Substitutions in an antibody Fv against a bacterial ABM domain-containing protein

The starting design is an antibody Fv modelled against helices and neighbouring loops of a bacterial ABM domain-containing protein. Every structure and binding outcome here is computed, not measured.

Target: MHRIAKIKVDAKQLDVYKSLLNEQMNTAIKVEPGVLSYTAVADKKDATSIIIFEVYASVEAYQSHILTPHFKKYKDAVKDMVLSLELIDTDVVCQAKKENF

Starting design: VH: QVQLQQSGPRLVRPSQTLSLTCAISGDSVNSRLVPYSWIRQSPSRGLEWLGRTTFRSPWINEYAVSVKSRITVNPDTSRNQFTLQLNSVTPEDTALYYCARPSVATLPHIFSYWGQGTLVTVSS VL: QSALTQPASVSGSPGQSITISCTGTSSDDVDLDYVTWYQQHPDKAPKVLLYYVDQRASGVSSRFSGSKSGNTASLTISGLQAEDQADYHCSSLLDLDEVVFGGGTKLTVL

Modelled complex:
Amino acid sequence: MHRIAKIKVDAKQLDVYKSLLNEQMNTAIKVEPGVLSYTAVADKKDATSIIIFEVYASVEAYQSHILTPHFKKYKDAVKDMVLSLELIDTDVVCQAKKENF
Amino acid sequence: QVQLQQSGPRLVRPSQTLSLTCAISGDSVNSRLVPYSWIRQSPSRGLEWLGRTTFRSPWINEYAVSVKSRITVNPDTSRNQFTLQLNSVTPEDTALYYCARPSVATLPHIFSYWGQGTLVTVSS
Amino acid sequence: QSALTQPASVSGSPGQSITISCTGTSSDDVDLDYVTWYQQHPDKAPKVLLYYVDQRASGVSSRFSGSKSGNTASLTISGLQAEDQADYHCSSLLDLDEVVFGGGTKLTVL
């Protein structure tokens, strides 16, 4: 399951938001076998525009992820920092990386 | 329905290797992302998680810090089983040994299926 | 010493509510958000009651509930019944990795 999240963040809370996002993503990778990859990037022209590329082993892995304590903690902590959220379901065109990346 | 059936000796001498086998029915030892664990129980130490093997393409083995230097957990896909080997045992390794796994891969630390238990005594 | 501390025993009368605690030691990185509770009757393997602090496993009575406050997770059994007489174990994750168990609590129903 491949998904893109587009997030617009309150500029005054950006550093706190990025810290909370980083903690949640690293926790999910460590604890949830079905969370395969996270890449979160900020637009160089607008640091408050964050894009996350998310890879889950299955739809069931994603459904389990959103029920975890670390996801719920993150969502509660950032709800007043997130100005907008767009979730885009995607089909894979290509997925390539170097060995041991 | 998943069932775990244990076998192995019940008496082991100090300094020897404790070896136990857990046979699996109703699922496969190489089911992706499903960890298969060994857990022991004694009156003095209670329940102790020892280690697990998980097929994540490749096989990943993880062990508790307290036994990491002495333990090996191995899958055997041809017999649909996995084994515990604990080296250099002492009387403190006397315990009731269980194999266990979760019901689903997404809850990997929650042990829903257990073997029947094997009481292993380490004594001269 | 276990990274999770439970009382050795608790007791209650039929119909009462009782609470069993599970406390992380101050020197350990145990995250109580991942607390699982097990019930174990004599000569039987443990059975899952709750996971993620307060989520009931399938088929578990609503008499069993969980909570967390500070560095302590709690299992509450309401409407205590004779069949609730058993050992109760908490578990969680050390450093979000290794599974650790509390020492266990023997519940006596008087």

Numbering runs sequentially along each chain, and binder residues carry a VH or VL label. VH L33 in CDR-H1 and VH P108 in CDR-H3 rest on target loop residue P33, while VH T106 meets target S64. In CDR-L1, VL D33 and VL Y34 both lie against target P69, the first also forming a salt bridge with target K73 and the second a hydrogen bond to target H70. VL Y52 in CDR-L2 covers target T68 and P69. In CDR-L3, VL D95 makes a backbone hydrogen bond to target K30, and VL L96 sits on the same helix.

Q: VL L96I replaces the leucine lying against target T27, K30 and V31. Is this mutant predicted to bind more poorly or more strongly than the starting baseline?

A: Far more poorly, and it cannot be placed reliably on the target. Isoleucine is similarly hydrophobic but branches nearer the backbone, so shape probably matters here. The baseline stays.

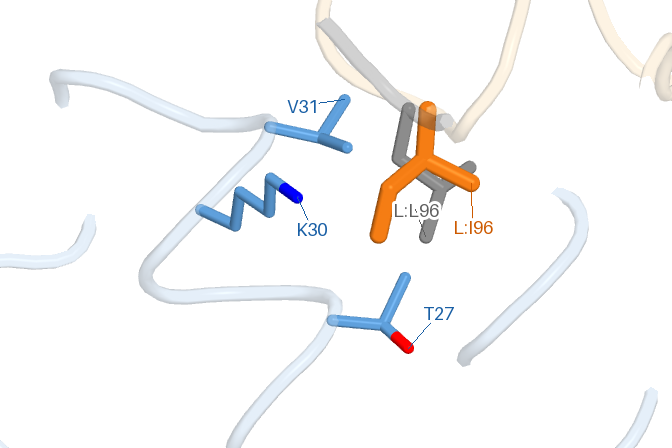
VL L96I with target T27, K30 and V31, showing the old side chain in gray, the new one in orange and target residues in blue. Dashes in these pictures mark polar contacts in a single prediction; only those that persist from model to model count as bonds in the text.

Q: VL L93, in CDR-L3, only grazes target V31. Might you tell me whether VL L93F makes a weaker or a stronger binder?

A: A weaker one, by prediction, with no dependable binding position. The larger ring may crowd the loop or its neighbours, though the faint original contact explains little. Leucine is kept.

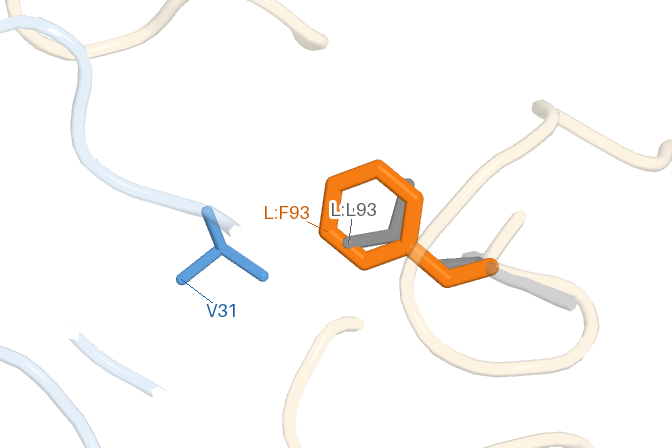
VL L93F beside target V31.

Q: VH L33 rests on target P33, VL D33 meets target P69 and K73, and VL D97 brushes target K30. What do VH L33Y, VL D33W and VL D97Q together mean for target engagement?

A: Weaker engagement is predicted, and the pose becomes uncertain. Losing the salt bridge or fitting two large rings could be responsible, but the effects cannot be separated. None is retained.

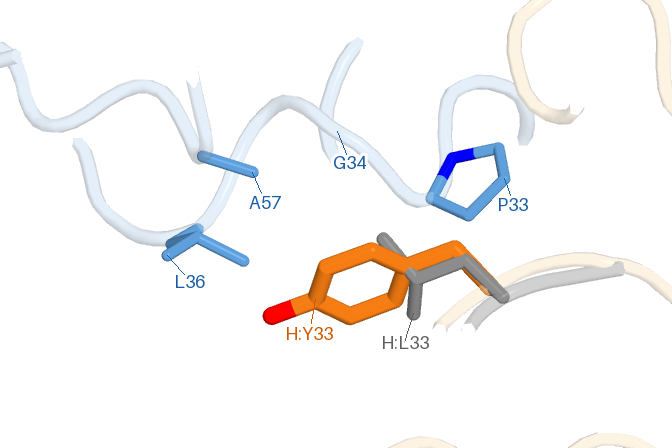
VH L33Y with target P33, G34, L36 and A57.

Q: VH T106 touches target S64, VH P108 touches target P33, and VL E98 has no lasting contact. Do VH T106G, VH P108A and VL E98L leave binding intact?

A: Yes, and they improve predicted binding, so this mutant becomes the baseline. VH G106 makes a backbone hydrogen bond to target E60, VH A108 stays on target P33, and VL L98 still has no steady partner. VH V104 now reaches target E60, and VL Y52 reaches target L67. Smaller, less constrained residues may let CDR-H3 settle better, although no single substitution can take the credit.

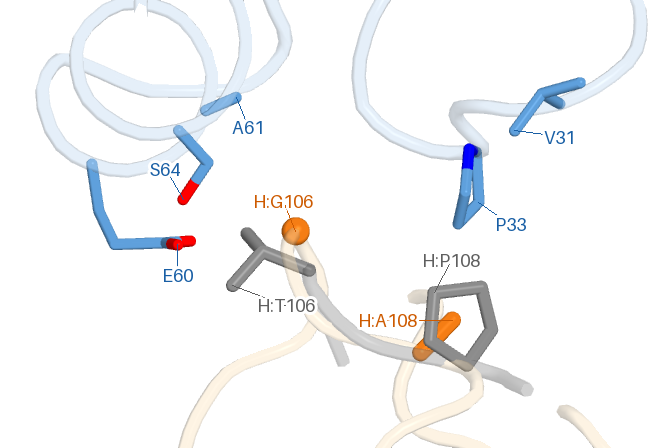
VH T106G and VH P108A with target V31, P33, E60, A61 and S64.

Q: VH R56, in CDR-H2, just skims target P33. What is the verdict on VH R56K?

A: Neutral for predicted binding. Lysine skims the same proline and keeps the positive charge, so this marginal contact probably changes little. The baseline keeps arginine.

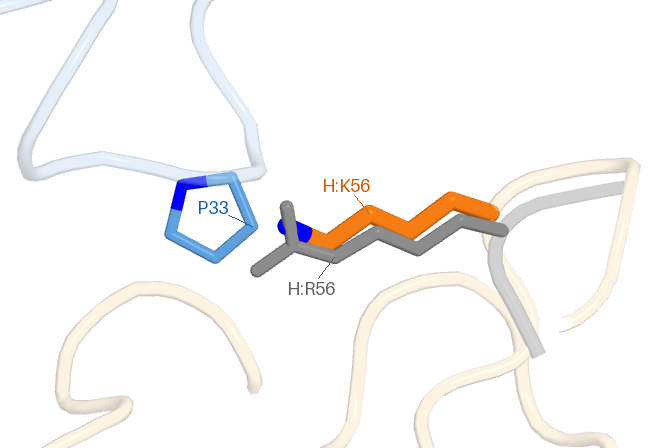
VH R56K near target P33.

Q: VL L96 lies against target K30 and V31 in the baseline. How does VL L96P affect affinity?

A: Predicted affinity falls sharply, and no trustworthy pose emerges. Proline shortens the side chain, restricts the backbone and removes its amide hydrogen, any of which could spoil the fit of CDR-L3. Leucine stays.

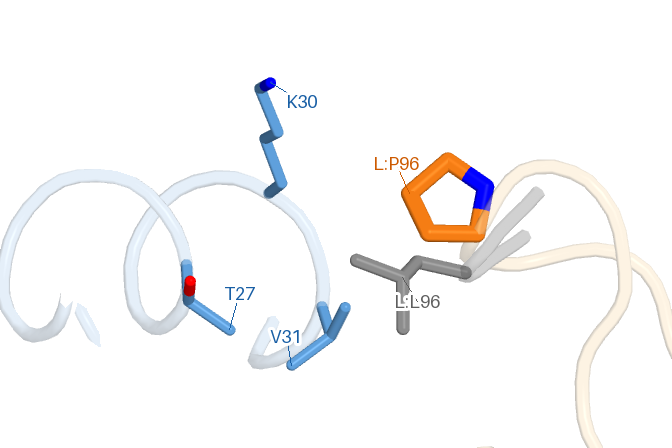
VL L96P with target T27, K30 and V31.

Q: VH L33 meets target P33, VL D33 meets target P69, and VL L96 meets target K30 and V31. Does combining VH L33F, VL D33F and VL L96F give poorer or better binding than the baseline?

A: Far poorer binding is predicted, and the placement is unreliable. The rings may be too bulky for these sites, but no one of them can be singled out. The baseline is unchanged.

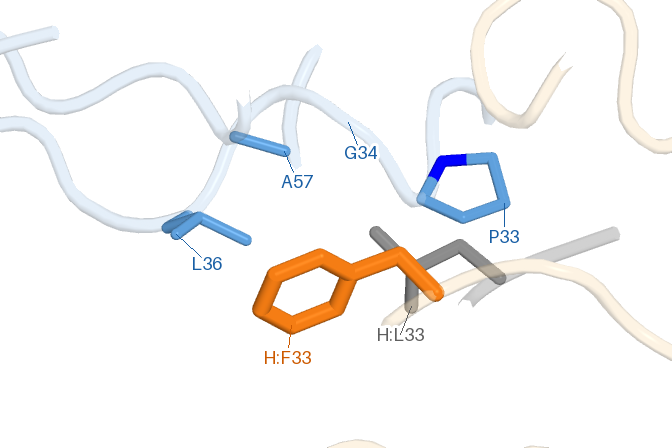
VH L33F with target P33, G34, L36 and A57.

Q: VH V104 touches target E60, VL L96 touches target K30 and V31, and VL D97 has no steady contact. Could you tell me whether VH V104I, VL L96P and VL D97N make a weaker or a stronger binder?

A: A much weaker one in the model, without a convincing pose. VL L96P was very damaging alone and probably suffices to explain this, so little is learned about the other two. All three are dropped.

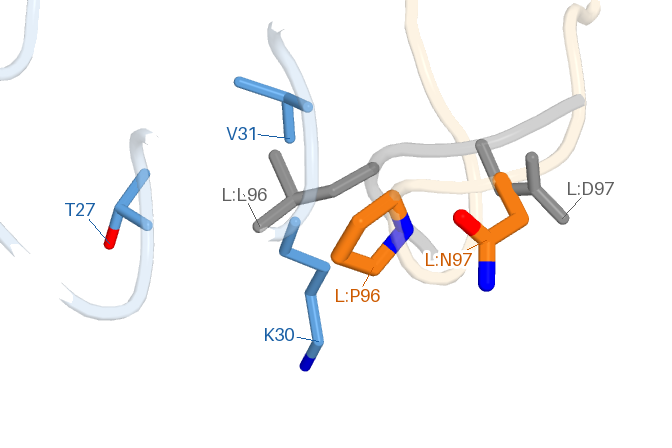
VL L96P and VL D97N with target T27, K30 and V31.

Q: VL D95 makes a backbone hydrogen bond to target K30. What is the consequence of VL D95N for engagement?

A: Essentially no change is predicted. Asparagine keeps the bond, suggesting that the negative charge adds little despite the nearby lysine. The baseline retains aspartate.

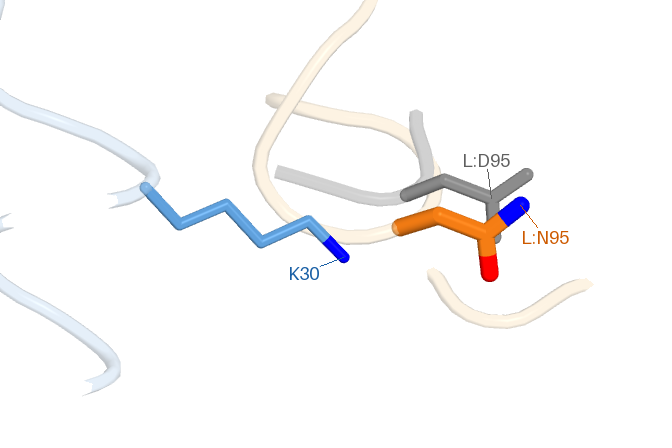
VL D95N beside target K30.

Q: VH A105, in CDR-H3, lightly brushes target P33 and E60. Does VH A105L leave binding intact?

A: Yes, predicted binding is essentially untouched, although the pose moves. Leucine lies against target E60 and makes a backbone hydrogen bond to target S64. VH R56 gains a hydrogen bond to the backbone of target K30, and VH L107 meets target V31 and E32. Meanwhile VH V104 and VH G106 lose their contacts with target E60, and VL L96 no longer presses on target K30. Gains and losses seem to cancel, and alanine stays.

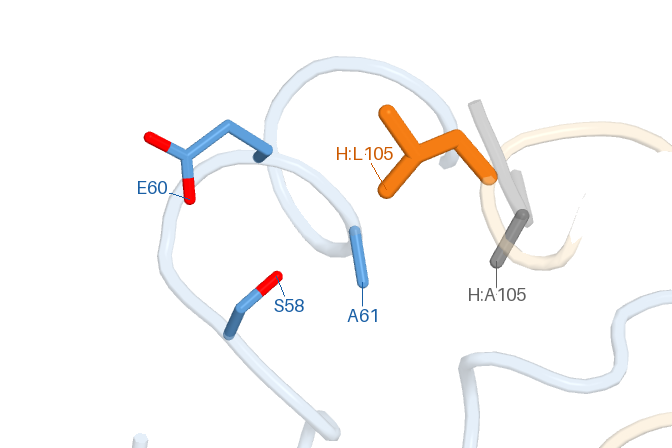
VH A105L with target S58, E60 and A61.

Q: VH L33 rests on target P33. What is the verdict on VH L33I?

A: Beneficial for predicted binding, and it joins the baseline. Isoleucine touches both target P33 and strand residue L36, and the Fv shifts. VH V104 forms a backbone-to-backbone hydrogen bond with target G34, VH A105 settles on target E60, and VH L107 on target V31. VH V104 and VH G106 give up target E60, and VL L96 loses its packing against target K30. The earlier branch of isoleucine may favor a pose that seats CDR-H3 along the target loop.

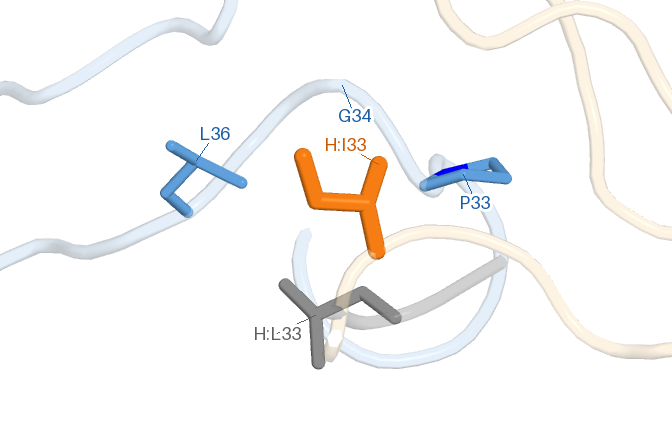
VH L33I with target P33, G34 and L36, the old binder laid onto the new pose.

Q: VH L107 now covers target V31 and E32, VH A108 touches target P33 and pairs backbones with target V31, and VL L96 makes a backbone hydrogen bond to target K30. How do VH L107R, VH A108W and VL L96Y affect affinity?

A: Computed affinity drops steeply, and the binding position is unresolved. Added charge and bulk could disrupt the close approach that backbone bonds need, though the individual effects are unknown. The baseline stands.

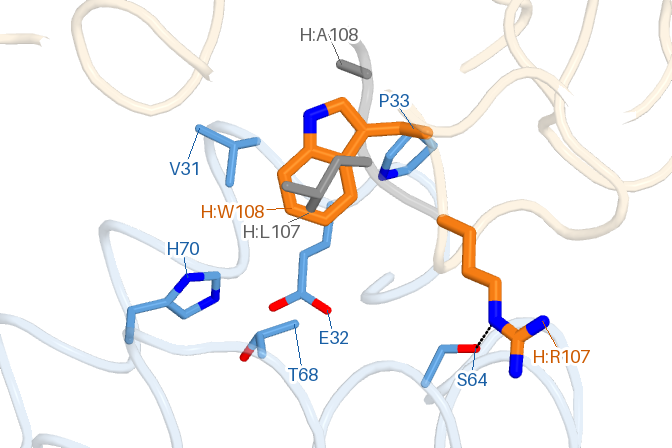
VH A108W and VH L107R with target V31, E32, P33, S64, T68 and H70.

Q: VH A105 sits on target E60 and makes a backbone hydrogen bond to target S64. Does the VH A105Q mutant bind more poorly or more strongly than the baseline?

A: Neither: predicted binding is comparable. Glutamine only grazes target E60, A61 and S64, and the contacts do not explain why this looser fit costs so little. Alanine is kept.

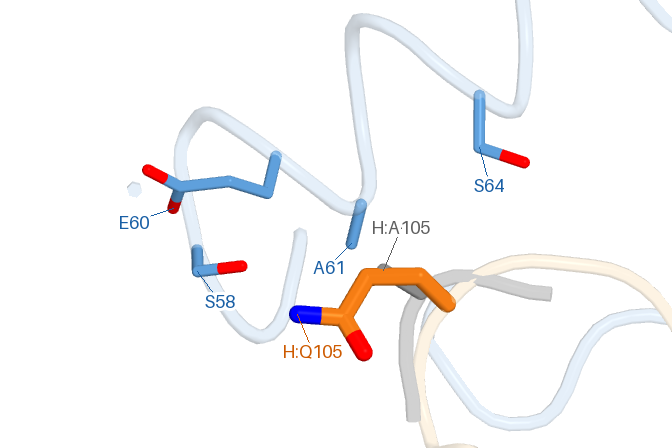
VH A105Q with target S58, E60, A61 and S64.

Q: VH S57 in CDR-H2 skims target N100, VH A105 meets target E60 and S64, and VL D33 lies against target P69. Might VH S57N, VH A105L and VL D33G make a weaker binder, or a stronger one?

A: A weaker one is predicted, so none is adopted. VH N57 brushes target E99 and N100, VH L105 rests on target E60 and A61 without the bond to S64, and VL G33 scarcely reaches target P69. Since VH A105L was neutral on an earlier baseline, reduced packing against that proline is a plausible cause, but it is not isolated.

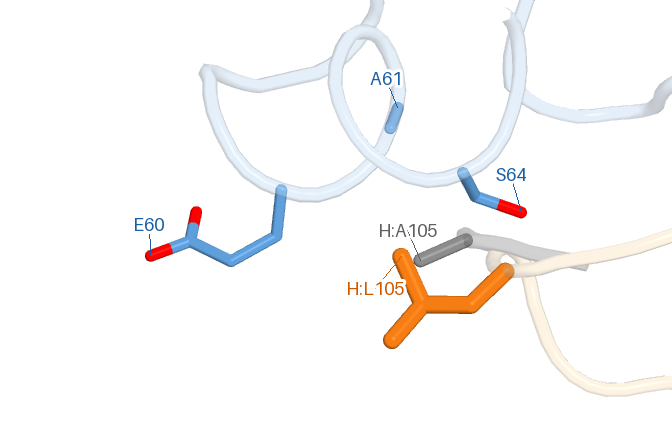
VH A105L with target E60, A61 and S64.

Q: VL Y52 covers target L67, T68 and P69. What does VL Y52M mean for engagement?

A: Stronger engagement is predicted, making this the new baseline. Methionine covers the same residues, while VH A108 gains packing against target V31 and VL Y34 gains a hydrogen bond to the backbone of target H70. A slimmer, flexible hydrophobic side chain may let both chains settle closer.

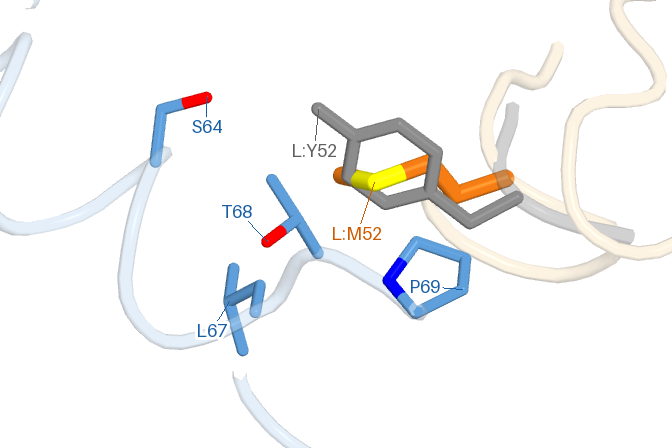
VL Y52M with target S64, L67, T68 and P69.

The best design overall carries VH L33I, VH T106G, VH P108A, VL Y52M and VL E98L. It is predicted to bind far better than the start, with moderate confidence in the modelled interface.

Final design: VH: QVQLQQSGPRLVRPSQTLSLTCAISGDSVNSRIVPYSWIRQSPSRGLEWLGRTTFRSPWINEYAVSVKSRITVNPDTSRNQFTLQLNSVTPEDTALYYCARPSVAGLAHIFSYWGQGTLVTVSS VL: QSALTQPASVSGSPGQSITISCTGTSSDDVDLDYVTWYQQHPDKAPKVLLYMVDQRASGVSSRFSGSKSGNTASLTISGLQAEDQADYHCSSLLDLDLVVFGGGTKLTVL

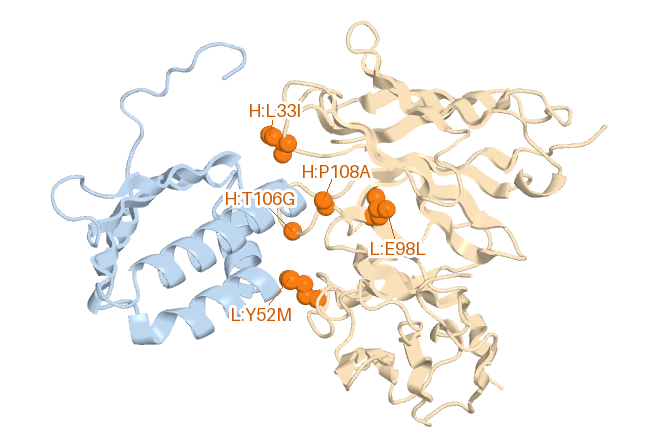
The whole final complex, with the target pale blue, the binder pale orange and side chains that differ from the start as orange spheres.

Against this target, the predictions favor compact hydrophobic contacts and close backbone pairing. Target P33 is held by VH I33, VH V34 and VH A108, with isoleucine preferred to leucine at VH 33. In CDR-H3, VH V104 and VH A108 pair backbones with target G34 and V31, VH L107 covers target V31, and VH G106 bonds to target S64. Small residues at VH 106 and 108 are favored as part of a combined change, while VH 105, facing target E60 and A61, tolerates leucine or glutamine as single substitutions. Around target P69, the predictions favor flexible, hydrophobic VL M52, alongside VL Y34 bonding to target H70 and a retained VL D33.

They also favor keeping VL L96. Isoleucine and proline each do great harm there on earlier baselines, even though it is VL D97 that lies against target K30 in the final pose. Phenylalanine at VL 93 is best avoided, and new aromatic rings at VH 33, VH 108, VL 33 and VL 96 deserve caution, though the evidence against them comes only from combined mutants.